# Shaping a minibinder for a HigA family antidote protein

The target is an addiction module antidote protein of the HigA family, the antitoxin half of a bacterial toxin–antitoxin pair. Its binding site combines hydrophobic side chains on helices with stretches of loop and scattered charges.

Target sequence, possibly a single domain: MKKKLHPVHPGEVLWEEFLKPMGISQNRLAVNIGVPPRRINEIVLGKRGITADTALRLAKFFGASAEFWLGLQSQYDLDVTAEELGERLEQEVRAYANAV

The starting binder has 79 residues and forms two helices joined by a loop: MSKKEIRKIYKEILAELEEIKEELKKEVEEAKKYAKKVMEEKGEDSPEAKKASRVYSQLAELYVKVKMAIRQVLRELQQ

In silico complex, binder last:
């Protein structure tokens, strides 16, 4: 099987695994963590990333770690950037450990 | 260690992670059911409902972490 794994935006995780299952509206979350509702909506729609500020607020509200949210964001950024670079990374970068 | 031997280890790890994922899925569903019950009986803002919701959130975090680990193993197997 050669199925390509698509990047998972942390907003998808926020919506599918936290807000929707618990019946928490985006507006209610925004009020409870002290951010504009548009920020939450943009994160859920995948139009905005999770910053350290937002990660700390989400962690305090849900009881999960800020590192969890930042980790999801970091992996998403790597996945998207790796897709955009394609073969360029291998073509443009010389591995230091293999330099003689 | 050969590429074939490394792939065998990844397949074994994948099988273990899938089992853990299914166990966590059951715990997540039970925690959700319990949190909804408490919200209905005691109100959404009660201390009991907030505590139940936090338990759900902790289990959901673990479940997502396991799913992400599975994705990484699958990525390695698809090379």
């Amino acid at each position: 099987m050669k199925k390509k794994l698509h990047p998972v935006h942390p907003g998808e995780v926020l919506w599918e695994e936290f807000l929707k299952p618990m019946g928490i509206s985006q507006n209610r979350l925004a009020v409870n963590i002290g951010v504009p509702p548009r920020r939450i909506n943009e994160i859920v729609l995948g139009k905005r990333g999770i910053t350290a500020d937002t990660a700390l607020r989400l962690a305090k509200f849900f009881g999960a770690s800020a590192e969890f949210w930042l980790g999801l964001q970091s992996q998403y950024d790597l996945d998207v950037t790796a897709e955009e670079l394609g073969e360029r990374l291998e073509q443009e970068v010389r591995a230091y450990a293999n330099a003689v | 260690m050969s590429k074939k031997e490394i792939r065998k280890i990844y397949k074994e790890i994948l099988a273990e992670l899938e089992e853990i994922k299914e166990e966590l899925k059951k715990e997540v569903e039970e925690a959700k059911k319990y949190a909804k019950k408490v919200m209905e009986e005691k109100g959404e803002d009660s201390p009991e409902a907030k505590k139940a919701s936090r338990v759900y959130s902790q289990l959901a975090e673990l479940y997502v972490k396991v799913k992400m680990a599975i994705r990484q193993v699958l990525r390695e197997l698809q090379q």

All structures and changes in binding here are predictions, not measurements. Every substitution is in the binder, and each variant is built on and compared with the baseline, the best design so far.

## 1. Position 56

Is there any predicted binding penalty from Tyr56 to Ala? Yes, a penalty. On the binder's second helix, tyrosine rests against the target's Pro21 and Met22 and hydrogen-bonds to its Glu17 backbone. Alanine only grazes Met22. The binder's Lys32 gains a salt bridge to Glu17, but that apparently cannot replace the ring.

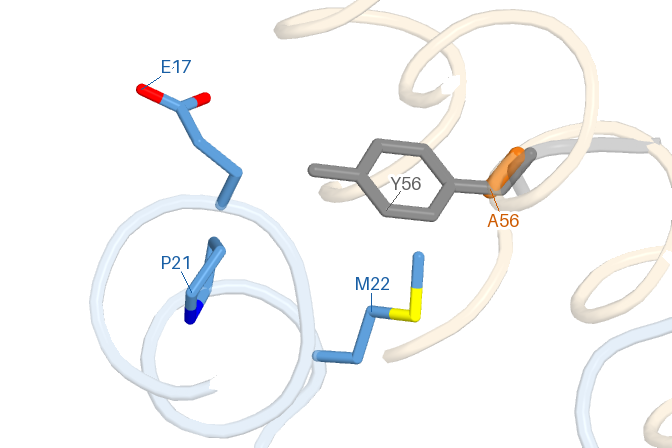
Tyr56 to Ala beside target Glu17, Pro21 and Met22, with the old side chain gray, the new one orange and target residues blue. In every panel, a dashed line is a polar contact in that particular model; the text follows the consensus of the predictions, so the two can differ.

## 2. Positions 58, 61 and 64

Is the variant with Gln58 to Arg, Glu61 to Ala and Val64 to Ile predicted to bind better, worse or the same as the baseline? Far worse. Position 58 remains peripheral. Ala61 gives up glutamate's hydrogen bonds to the target's Ser65, while Ile64 trades contact with target Val13 for Phe18. Lost polar anchoring or a poorer hydrophobic fit could be responsible.

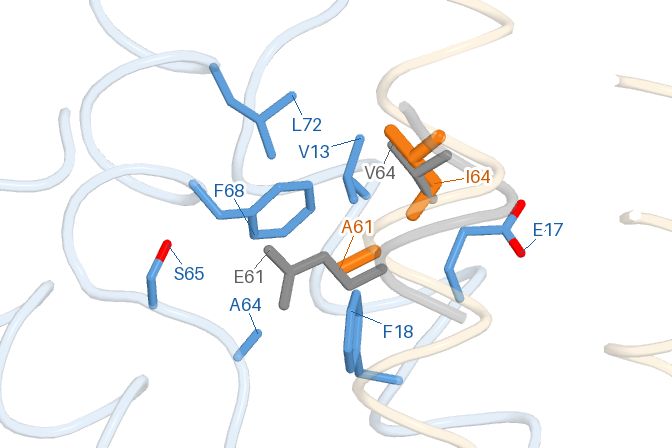
Val64 to Ile and Glu61 to Ala near target Val13, Phe18, Ser65 and Phe68.

## 3. Positions 44, 54 and 75

Good or bad for predicted binding: Glu44 to Gln, Arg54 to Lys and Arg75 to Leu? Neither. In the binder's loop, Gln44 replaces a salt bridge to target Arg28 with a hydrogen bond. Lys54 settles against target Gly63, and Leu75 exchanges a salt bridge to target Asp79 for contact with Leu5. Those bridges may be dispensable, or the new contacts may compensate.

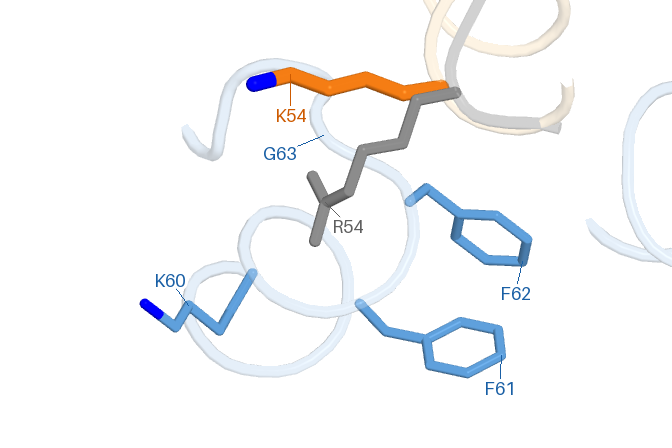
Arg54 to Lys near target Phe61, Phe62 and Gly63.

## 4. Position 56

Does Tyr56 to Phe carry a predicted binding penalty? None; it's a bonus. Phenylalanine loses the hydrogen bond to the target's Glu17 backbone but still covers Pro21 and Met22, and the binder's Lys36 now reaches both. Given the alanine result, the ring seems to be what matters on this nonpolar patch. Phe56 joins the baseline.

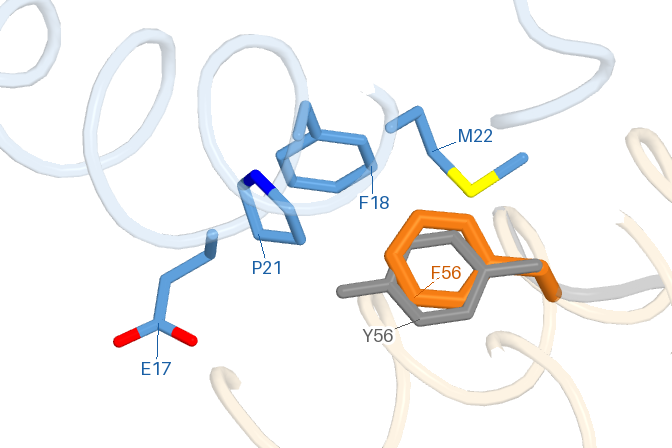
Tyr56 to Phe beside target Glu17, Phe18, Pro21 and Met22.

## 5. Position 71

Should the Arg71 to Glu variant bind better than the baseline, worse or the same? Far worse, by prediction. Arginine, late in the second helix, lies along the target's Leu5 and Val8, hydrogen-bonds to the His6 backbone and pairs with Asp79. Glutamate merely brushes Leu5. It is shorter, cannot donate that hydrogen bond and probably repels Asp79.

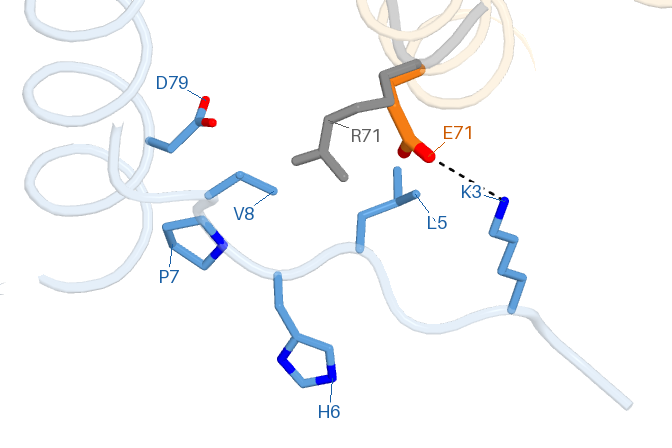
Arg71 to Glu among target Leu5, His6, Val8 and Asp79.

## 6. Positions 53, 54 and 56

Are Ser53 to Thr, Arg54 to Met and Phe56 to Val good or bad for modelled binding? Very bad. Thr53 and Met54 fit closer to target Met22 and Gly63 respectively, but Val56 loses Pro21, and the binder's Lys36 disengages. Removing the ring is a plausible cause, as with alanine, though it is not isolated here.

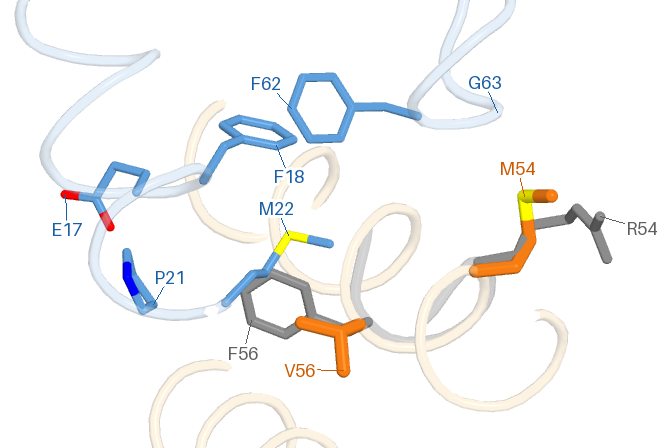
Phe56 to Val and Arg54 to Met near target Pro21, Met22 and Gly63.

## 7. Positions 60, 68 and 78

Is any binding penalty expected from Ala60 to Asn, Met68 to Val and Gln78 to Trp? Yes, a large one. Asn60 adds a hydrogen bond to the target's Glu17 backbone, and Trp78 spreads over its Lys2, Lys3 and Leu5. Val68, however, hardly reaches target Leu72, which methionine contacts well. That gap, or crowding at position 60, may outweigh the gains.

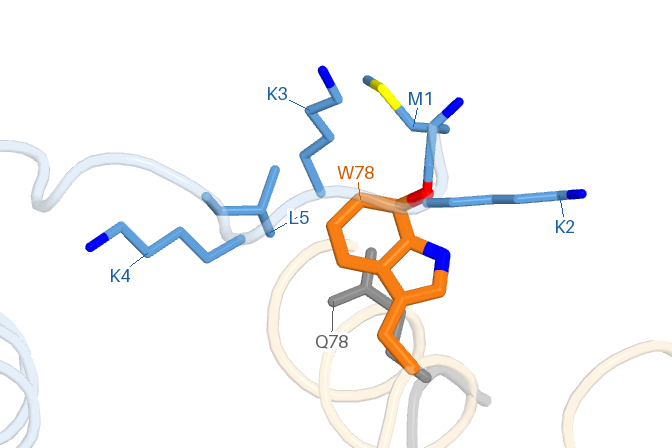
Gln78 to Trp beside target Lys2, Lys3 and Leu5.

## 8. Positions 60, 61 and 64

With Ala60 to His, Glu61 to Trp and Val64 to Ile, is predicted binding better, worse or the same? Far worse. The variant has no reliable placement on the target, so its contacts cannot be read. The original residues sit mid-interface against target Phe18 and Phe68, where enlarging all three plausibly prevents the helix from seating.

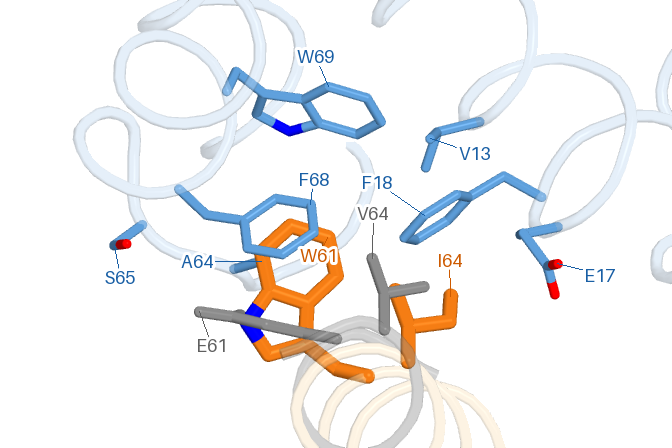
Glu61 to Trp and Val64 to Ile with target Val13, Phe18, Ser65 and Phe68.

## 9. Positions 53, 54 and 68

Good or bad for computed binding: Ser53 to Asn, Arg54 to Lys and Met68 to Ser? Bad. Asn53 meets target Met22 and Lys54 stays marginal, while Ser68 all but loses target Leu72. The binder's Lys36 also lets go. Shortening Met68 again accompanies a loss, suggesting that hydrophobic reach matters, although other substitutions come with it both times.

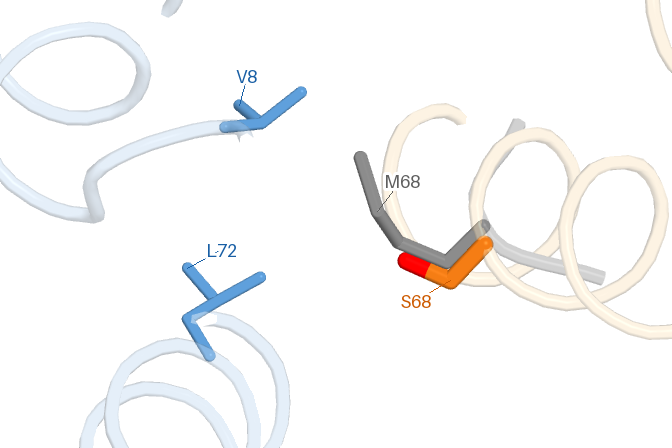
Met68 to Ser near target Val8 and Leu72.

## 10. Position 32

Any predicted binding penalty from Lys32 to Trp? Yes, a penalty. Lysine, on the first helix, leans against the target's Pro21. Tryptophan hydrogen-bonds to that residue's backbone and contacts Met22, but the binder's Lys36 loses both residues and Phe56 loses Pro21. The bulky ring seems to gain its contacts at its neighbors' expense.

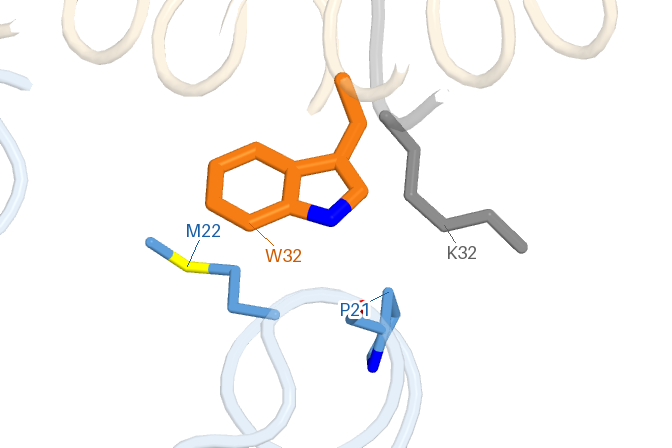
Lys32 to Trp beside target Pro21 and Met22.

## 11. Positions 53, 65 and 78

Is the variant with Ser53 to Phe, Lys65 to Arg and Gln78 to Met expected to bind better, worse or the same? Better. Where serine only skims target Met22, Phe53 nestles among Met22, Ile24, Phe61 and Phe62. Arg65 keeps contact with target Phe68 and adds a hydrogen bond to Ser65. Met78 lies against target Lys3 and Leu5, closer than glutamine. Filling the hydrophobic hollow at position 53 is an attractive explanation, but no substitution is tested alone. All three enter the baseline.

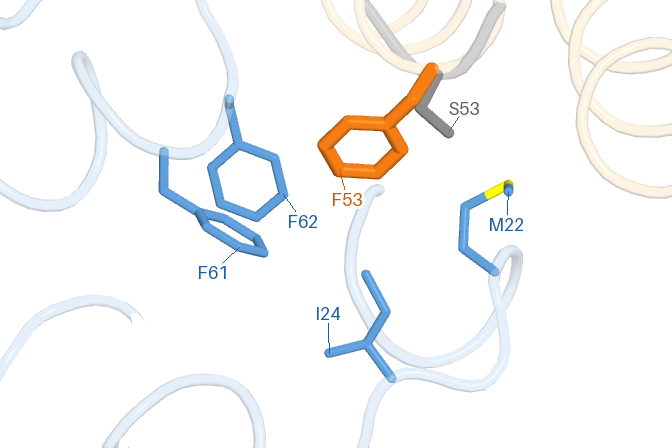
Ser53 to Phe among target Met22, Ile24, Phe61 and Phe62.

## 12. Position 60

Is Ala60 to Thr good or bad for predicted binding? Neither good nor bad. Threonine keeps alanine's contact with target Phe18 and adds Glu17. There seems to be room for a slightly larger side chain, but little reward, so alanine stays.

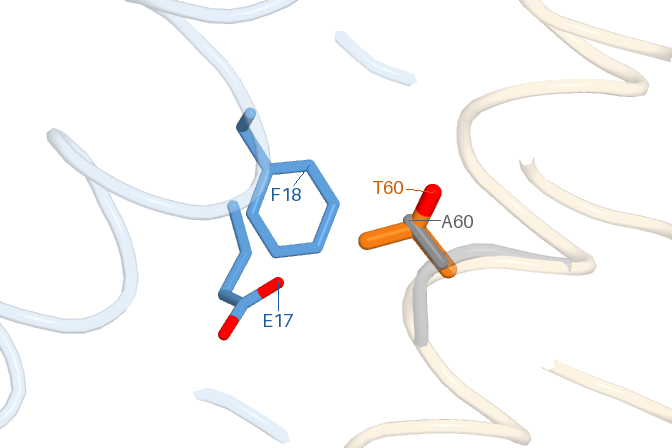
Ala60 to Thr beside target Glu17 and Phe18.

## 13. Positions 57, 60 and 75

Any modelled binding penalty from Ser57 to Asn, Ala60 to Thr and Arg75 to Lys? None, and no bonus either. Asn57 retains serine's contact with target Phe62, adding Phe18 and a hydrogen bond to the Phe62 backbone. Thr60 again reaches target Glu17. Lys75 preserves arginine's contact with target Leu5 and salt bridge to Asp79, as suits a like-charged replacement.

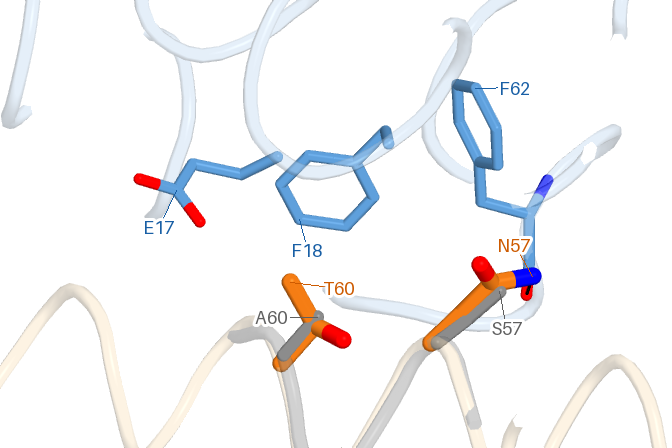
Ser57 to Asn and Ala60 to Thr near target Glu17, Phe18 and Phe62.

## 14. Position 32

Is the Lys32 to Phe variant predicted to bind better, worse or the same as the baseline? Far worse. Phenylalanine contacts target Pro21 as lysine does, but the binder's Lys36 loses Pro21 and Met22, and its Met39 loses Met22. As with tryptophan, a rigid ring appears to unsettle the first helix's fit; the lost charge may also matter.

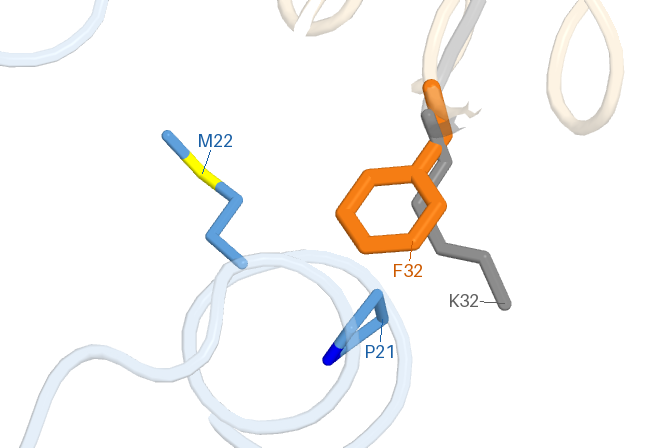
Lys32 to Phe beside target Pro21 and Met22.

## 15. Position 57

Good or bad for predicted binding: Ser57 to Asn alone? Neither. Asparagine again adds target Phe18 and a hydrogen bond to the Phe62 backbone. The contacts don't explain the lack of gain, though burying a polar amide may cost what the bond returns.

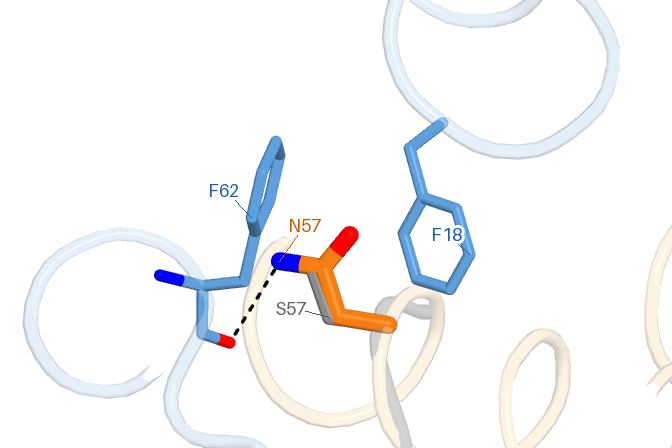
Ser57 to Asn beside target Phe18 and Phe62.

## 16. Positions 4, 32 and 57

Is there a predicted binding penalty from Lys4 to Glu, Lys32 to Arg and Ser57 to Asn? No, nor a bonus. Position 4 stays clear of the target, and Asn57 repeats its contacts. Arg32 leans on target Pro21 like lysine, although the binder's Lys36 loses its hydrogen bond there. A flexible, positive side chain seems acceptable where rings are not.

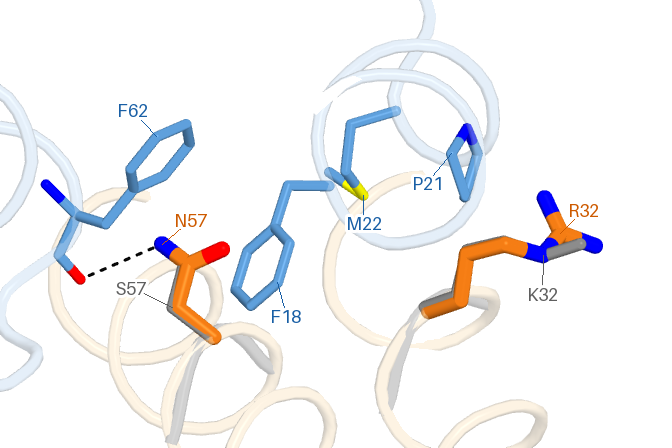
Ser57 to Asn and Lys32 to Arg near target Phe18, Pro21, Met22 and Phe62.

## What this target wants

The best design is variant 11, carrying Ser53 to Phe, Tyr56 to Phe, Lys65 to Arg and Gln78 to Met. It is predicted to bind better than the starting design, with a confidently modelled interface.

Final sequence: MSKKEIRKIYKEILAELEEIKEELKKEVEEAKKYAKKVMEEKGEDSPEAKKAFRVFSQLAELYVRVKMAIRQVLRELMQ

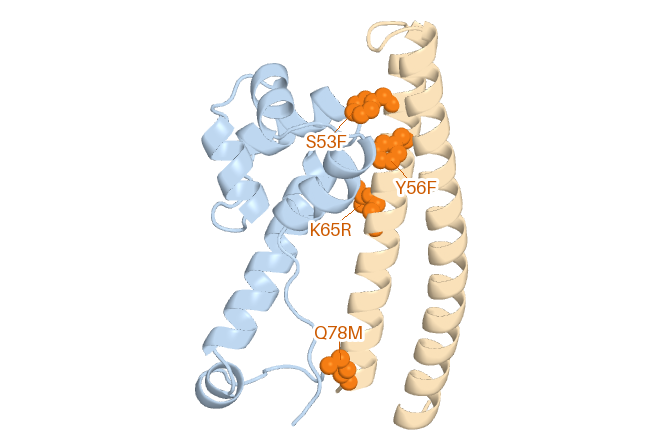
The final complex, with the target pale blue, the binder pale orange and side chains that differ from the start as orange spheres.

The predictions favor a second helix that covers the target's hydrophobic surface. Single substitutions give the clearest evidence: phenylalanine at binder position 56 over target Met22, and arginine at 71 between the target's N-terminal loop and Asp79.

Grouped substitutions suggest, less firmly, phenylalanine at binder position 53 for the hollow beside target Phe61 and Phe62, and methionine at 68 and 78 to reach target Leu72 and Leu5. They also favor hydrogen bonding from Glu61 and Arg65 to target Ser65, with compact residues at binder positions 60 and 64.

The predictions discourage rings at binder position 32, where lysine or arginine fits, along with a negative charge at 71, small residues at 56 and probably 68, and crowding at the center. Positions 57 and 75 tolerate some variation, but extra contacts alone do not guarantee better predicted binding.